The target was a DUF4258 domain-containing protein from Fibrobacter, or possibly one domain of it.

Target sequence: MNIKISEHAAKKMAERNIPEDVVRRAFDAEDWESYDVSEVDETAIIVTKTINEKKWRFVFNWETETLITCYPRR

Starting minibinder: DEDEPAFRPAGEDRDNPALMGAIRLFNRTWRAIRRGRISREEARANMRTIARTIRDNRDSATARGLMEALFRLILLYRRRFKLQ

Predicted complex (target, then binder):
Amino acid sequence: MNIKISEHAAKKMAERNIPEDVVRRAFDAEDWESYDVSEVDETAIIVTKTINEKKWRFVFNWETETLITCYPRR
Amino acid sequence: DEDEPAFRPAGEDRDNPALMGAIRLFNRTWRAIRRGRISREEARANMRTIARTIRDNRDSATARGLMEALFRLILLYRRRFKLQ
Repeated sequence: MNIKISEHAAKKMAERNIPEDVVRRAFDAEDWESYDVSEVDETAIIVTKTINEKKWRFVFNWETETLITCYPRR
Repeated sequence: DEDEPAFRPAGEDRDNPALMGAIRLFNRTWRAIRRGRISREEARANMRTIARTIRDNRDSATARGLMEALFRLILLYRRRFKLQ
């Protein structure tokens, strides 16, 4: 999936020091480790993936294929 | 592949009308997308309804399994309407 990075997601990535490469690798294939629906937005899905031995969480709009936010998971 | 089995509820969830409705809507939407008999807008609305039902019934084992099914439906939708 060639995910678009929203202005909000880019801001959060900068604040959280998240490299764009992490996002690109997370969406390289549709092979996420878990799935959840957003409690706020029916067009949003929440996925997790392990990249560089760290678990990451990504929230994206599946309709527009746009990353809304991302952050590391413990 | 084309006629993958409908998602089946847990026994206790058979009496949950919202979850049973979401399962039927999933099966209808899946077949309609594969057969080209549904608009992009209707497919999207149906997927939103399924997602809402999952959110509202998160404690159910059926809802957790339906999350996986919904993701496969999103991939099918993407293949039909975005990757052609």

Every structure and every effect reported here was computed by prediction rather than measured.

The first step changed two binder residues, and the resulting R52L/L75F variant was predicted to bind less tightly than the starting design. In helix 2, R52 had formed a salt bridge with the target's E42, while L75 in helix 3 had rested against its E30. Leucine cannot pair with a carboxylate, and phenylalanine needs more room, so either change could have been costly. The variant could not be placed reliably on the target, and the starting design remained the current lead.

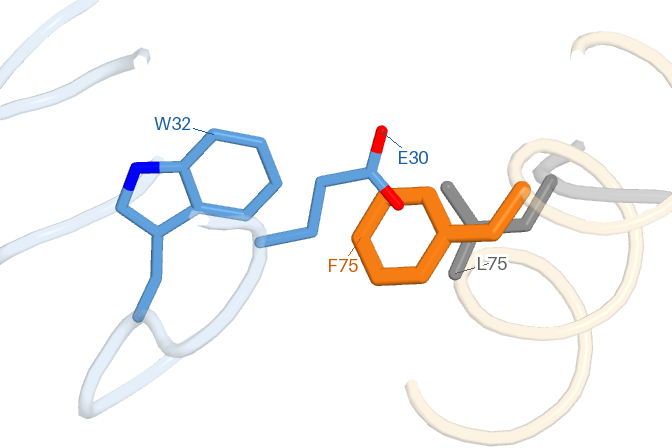
L75F beside target residues E30 and W32, with the old side chain in gray, the new one in orange and the target's residues in blue, as in all the close-ups. Dashes in these pictures mark polar contacts in a single prediction; the description keeps to bonds found in a majority of the models.

When R58M/L75I was introduced into the current lead, predicted binding was weakened. From a binder loop, R58 had made salt bridges with the target's D36 and E39 and a hydrogen bond to its V37 backbone. Methionine offers neither the charge nor the donor groups, a plausible cause, although isoleucine also altered the shape next to target E30. The variant's position on the target was uncertain.

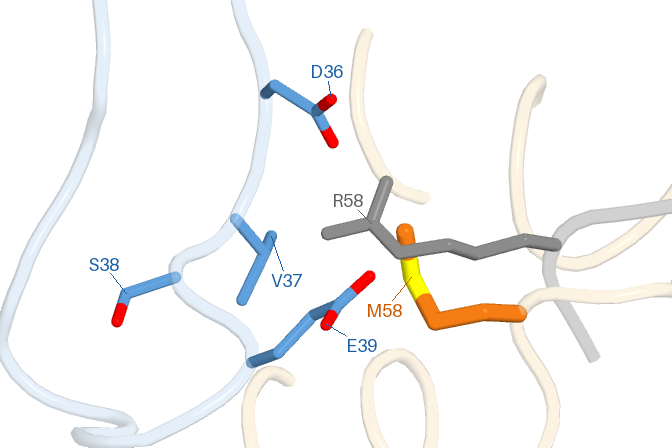
R58M with target residues D36, V37, S38 and E39.

The R48D/K82P variant was compared with the current lead, and its modelled binding was judged worse. Binder R48 had lain against target E42 and paired with E63, and K82 had touched E65 and hydrogen-bonded to the E63 backbone. No dependable complex emerged, but aspartate may have been repelled by the glutamates, and proline may have disturbed the end of helix 3.

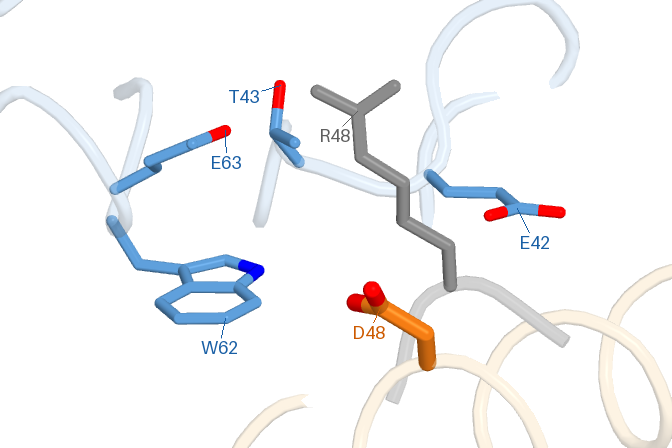
R48D with target residues E42, T43, W62 and E63.

The F71D/K82E variant was expected to bind less tightly than the current lead. The ring of F71, in binder helix 3, had sat against the target's E30, W32 and Y35. Aspartate replaced this broad nonpolar surface with a small charged group, while glutamate at 82 brought negative charge toward target E65. Both seemed poor matches, though the prediction settled on no clear binding arrangement.

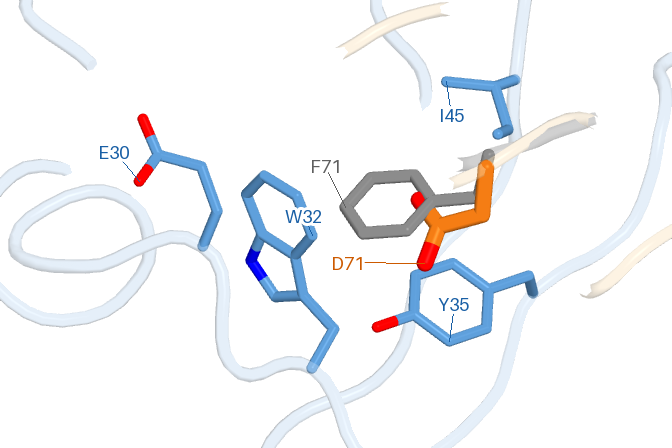
F71D, with the variant laid onto the earlier design's pose, beside target residues E30, W32, Y35 and I45.

Introducing R55D/R78V weakened predicted binding. Binder R55 had leaned on target E39, and R78 had contacted M1 and formed salt bridges with E30 and E65. Aspartate next to E39 may have been repelled, and valine is short and ill suited to a helix. Without a trustworthy model of the complex, the two effects could not be separated, and the starting design was kept.

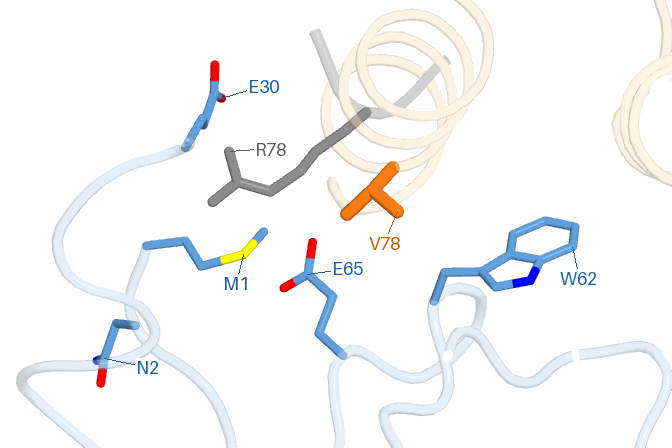
R78V with target residues M1, N2, E30, W62 and E65.

Against the current lead, the computed binding of M67A/F71Y was judged far better. Whereas F71 had contacted the target's E30, W32 and Y35, the tyrosine lay against M1, W32, Y35, I45 and V47 and formed a hydrogen bond with W32. Nearby in helix 3, M67 had only grazed target Y35 and D36, but the smaller alanine settled against both. Elsewhere, binder A51 met target E42, and R78 gained a hydrogen bond to the N2 backbone, while K82 lost its bond to the E63 backbone.

A ring with a polar tip appeared to suit this largely nonpolar patch, and trimming residue 67 may have let the helix sit closer. The gain belonged to the pair, which was carried forward in the new current lead.

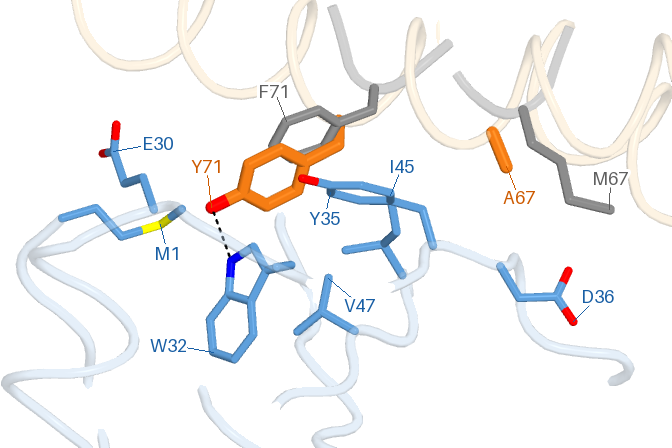
F71Y and M67A with target residues M1, E30, W32, Y35, D36, I45 and V47.

The R44S/K82L variant was predicted to bind more tightly than the current lead. In binder helix 2, R44 had rested on target W62 and formed a salt bridge with E63, whereas serine hydrogen-bonded to both. K82 had no lasting contact by this stage, but leucine lay against target E65. Binder R40 also gained a hydrogen bond to the E63 backbone and Y77 met W62, although A67 left D36 and R78 lost its bond to N2. A compact polar residue may have fitted this edge more closely than arginine. Both changes were retained in the current lead.

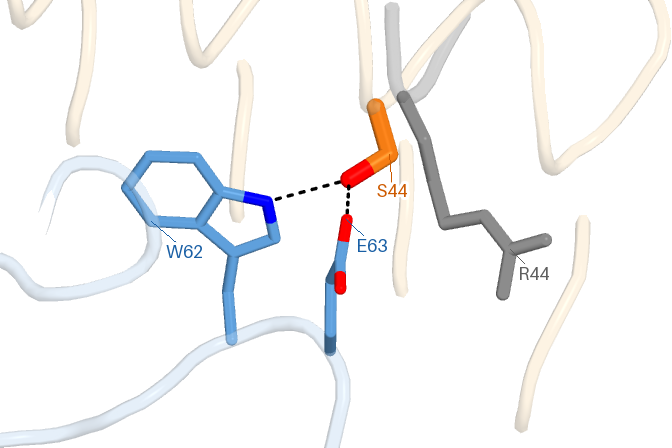
R44S with target residues W62 and E63.

With A61P/L83N introduced, modelled binding was left essentially unchanged. Binder position 61, in helix 3, and position 83, in the terminal loop, had no persistent contact with the target before or after, which probably explained their tolerance. The changes were not adopted.

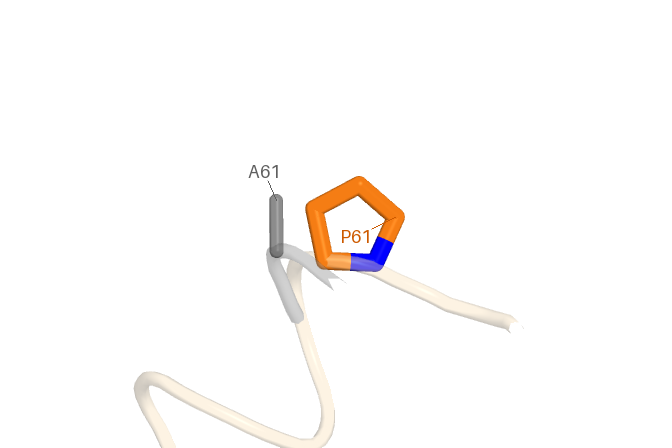
A61P, with no target residue close enough to be drawn.

The predicted binding of Y71R/R78E was judged far worse than that of the current lead. Arginine at binder position 71 still touched target Y35 and made hydrogen bonds involving the backbone with E30 and Y35, but it gave up the tyrosine's contacts with M1, W32, I45 and V47. E78 stayed against M1, yet placed a like charge near E65, its former salt-bridge partner. Binder S44, I54 and A67 also lost interactions. The new polar bonds were apparently no substitute for a ring on the nonpolar patch, though the charge reversal may have contributed.

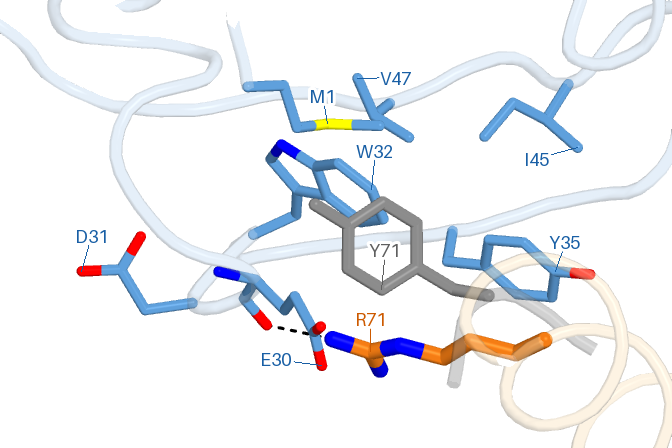
Y71R with target residues M1, E30, D31, W32, Y35, I45 and V47.

The R40F/R55K variant was expected to bind about as tightly as the current lead, which stayed in place. Phenylalanine at binder position 40 merely brushed target E63, losing the hydrogen bond to its backbone. Lysine at 55 kept the contact with E39 but not the salt bridge that R55 had been making with E42. Neither bond seemed essential, and preserving a positive charge at 55 may have been enough.

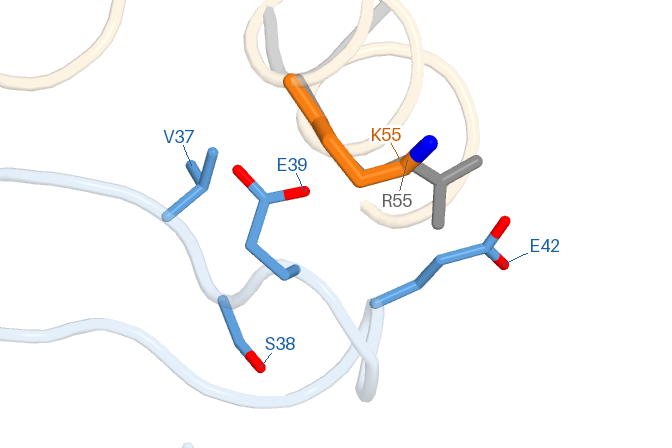
R55K with target residues V37, S38, E39 and E42.

When E68I/Y71L was introduced, predicted binding was greatly weakened. Binder L71 still contacted the target's W32, Y35 and I45, but no longer reached M1 or V47 and could not hydrogen-bond to W32. Isoleucine at 68 scarcely met Y35, on which the glutamate had rested, and A67 also lost touch with that ring. Nonpolar character alone appeared insufficient here, as the shorter side chains covered less of the patch.

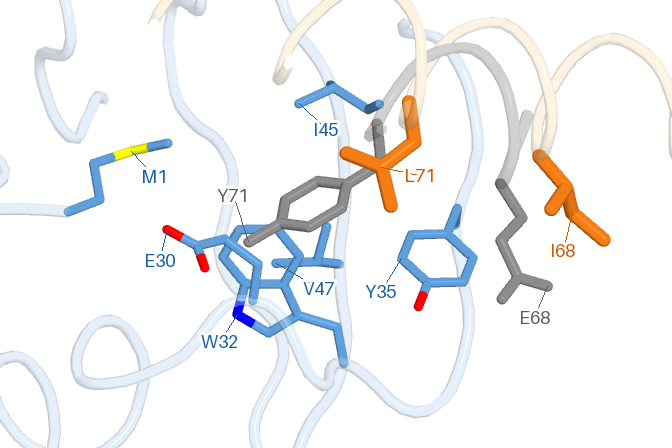
Y71L and E68I with target residues M1, E30, W32, Y35, I45 and V47.

Compared with the current lead, M47W/R48I was judged worse in computed binding. Binder W47 lay against target W62 as the methionine had, and I48 preserved the contacts with E42 and T43, but the salt bridge to E63 disappeared. Binder I74, Y77 and L82 lost contacts, while A67 and L75 gained some and R79 paired with target E30. The missing charge at 48, or a shift forced by the bulky tryptophan, could have accounted for the decline.

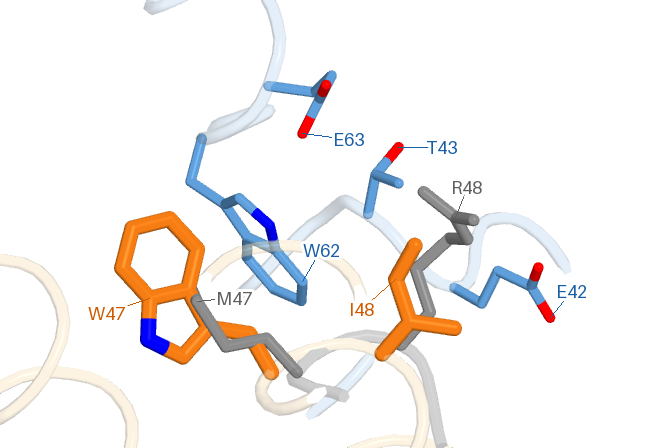
R48I and M47W with target residues E42, T43, W62 and E63.

The E68W/I74V variant was predicted to bind far less tightly than the current lead. Tryptophan at binder position 68 remained against target Y35. In the same helix, I74 had spanned the target's I45 and W62, whereas valine, one carbon smaller, reached only W62. This may have left a gap in the nonpolar packing, but the contacts did not fully explain so large a loss.

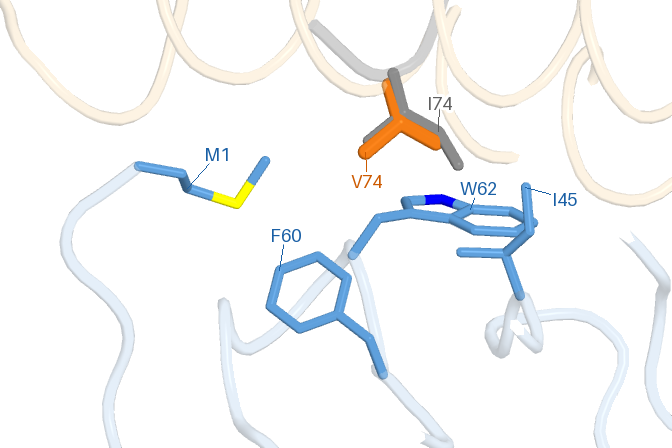
I74V with target residues M1, I45, F60 and W62.

Adding R48Y/R58E to the current lead sharply weakened predicted binding. The binder's R48 and R58 had formed salt bridges with target E63 and E39, respectively. Tyrosine removed the first charge and glutamate reversed the second, and no convincing bound structure was obtained. Together with earlier steps, this suggested that these acidic surfaces preferred a positive partner.

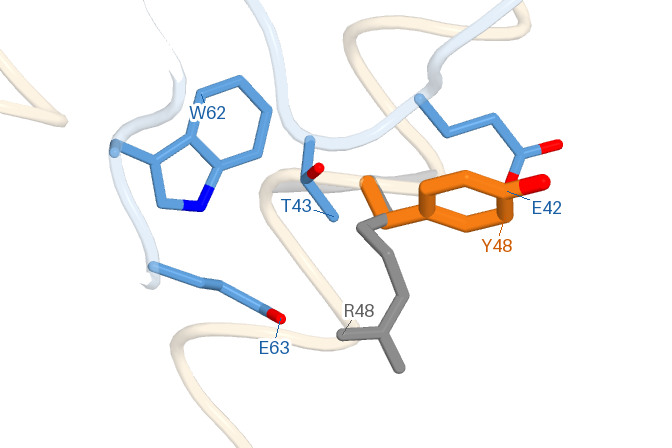
R48Y, with the variant laid onto the earlier design's pose, beside target residues E42, T43, W62 and E63.

The modelled binding of R48P/R78L was judged far worse than that of the current lead. The changes removed the binder arginines that had paired with target E63 and E65, and the variant's placement was left unresolved. Proline, which lacks a backbone amide hydrogen, may also have distorted helix 2, so the loss could not be assigned to the salt bridges alone.

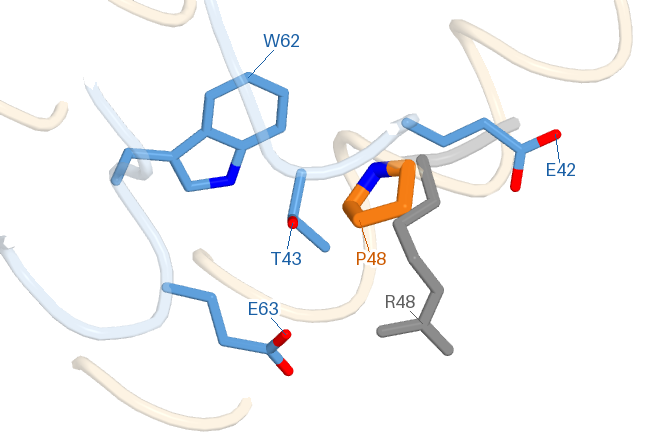
R48P with target residues E42, T43, W62 and E63.

The A51S/L82Y variant was expected to bind about as tightly as the current lead. Like alanine, serine at binder position 51 only skimmed the target's V37, E42 and W62, along with A44. Y82 kept the contact with target E65 and hydrogen-bonded to the E63 backbone, while R40 lost its own bond there. Binder L70 met target I45, and R78 regained its bond to N2. These exchanges brought no evident benefit and were not kept.

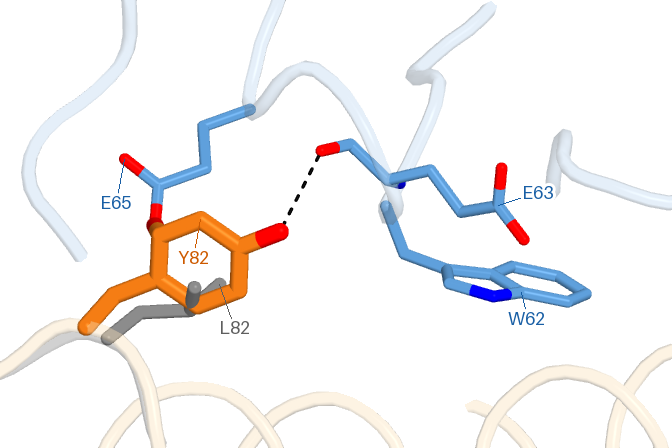
L82Y with target residues W62, E63 and E65.

When M47R/R72M was introduced, computed binding was greatly weakened. Binder R47 still lay against target W62, and position 72 had no regular contact with either side chain. However, binder R40 and S44 lost their hydrogen bonds to target E63 and R48 left T43, while R55 gained a contact with V37 and R78 with W62. A charged residue beside W62 may have unsettled this region, though the contacts gave only a partial explanation.

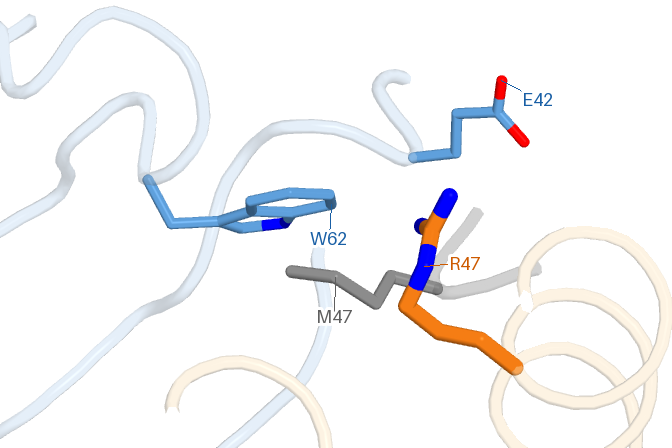
M47R with target residues E42 and W62.

Against the current lead, the predicted binding of R78E/L82G was judged equivalent. Binder E78 contacted target M1 and E65 despite sharing the latter's charge, and G82 hardly reached E65. New contacts may have compensated: binder L70 met target I45, L75 met M1, and the L83 backbone hydrogen-bonded to E65. The salt bridge at 78 thus appeared dispensable in this setting, pointing to Y71R as the likelier cause of the Y71R/R78E result. The current lead was retained.

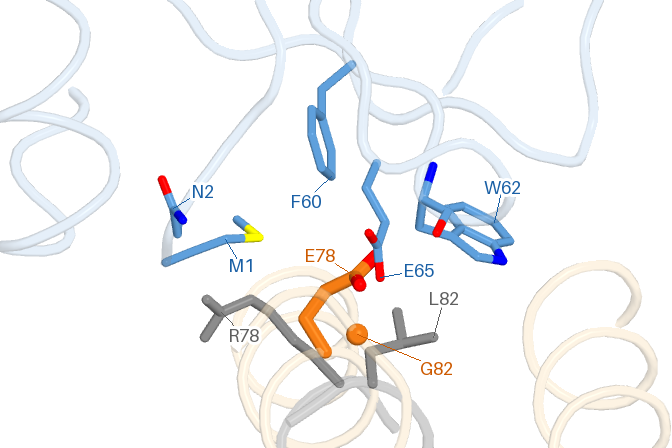
R78E and L82G with target residues M1, N2, F60, W62 and E65.

The best design overall carried R44S/M67A/F71Y/K82L. It was predicted to bind far better than the starting design, and its interface was modelled with confidence.

Final sequence: DEDEPAFRPAGEDRDNPALMGAIRLFNRTWRAIRRGRISREEASANMRTIARTIRDNRDSATARGLAEALYRLILLYRRRFLLQ

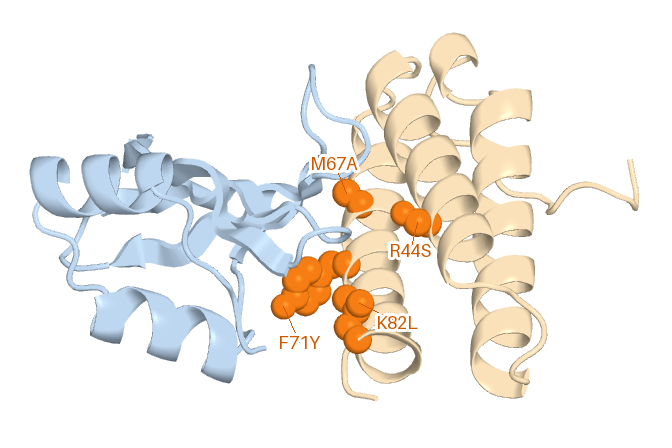
The whole final complex, with the target in pale blue, the binder in pale orange and the side chains that differ from the start as orange spheres.

Because every step combined two changes, preferences at single positions remained inferences. Above all, the predictions favored close coverage of the target's nonpolar patch by binder helix 3: tyrosine at 71 against M1, W32, Y35, I45 and V47, with its hydrogen bond to W32, alongside a small residue at 67, glutamate at 68 and isoleucine at 74. Around target W62 and E63, they favored a small hydrogen-bonding residue at binder position 44 and methionine at 47. For the target's acidic E39, E42 and E63, they favored positive side chains, particularly arginine at 48 and 58, with arginine retained at 52 and either arginine or lysine at 55. Binder positions 40, 61, 78, 82 and 83 seemed more permissive.

The predictions argued against a charged or nonaromatic residue at binder position 71, a smaller one at 74, a bulkier or charged one at 47, and proline within helix 2. They likewise disfavored neutral or acidic replacements at 48 and 58, where the binder faced the target's carboxylates.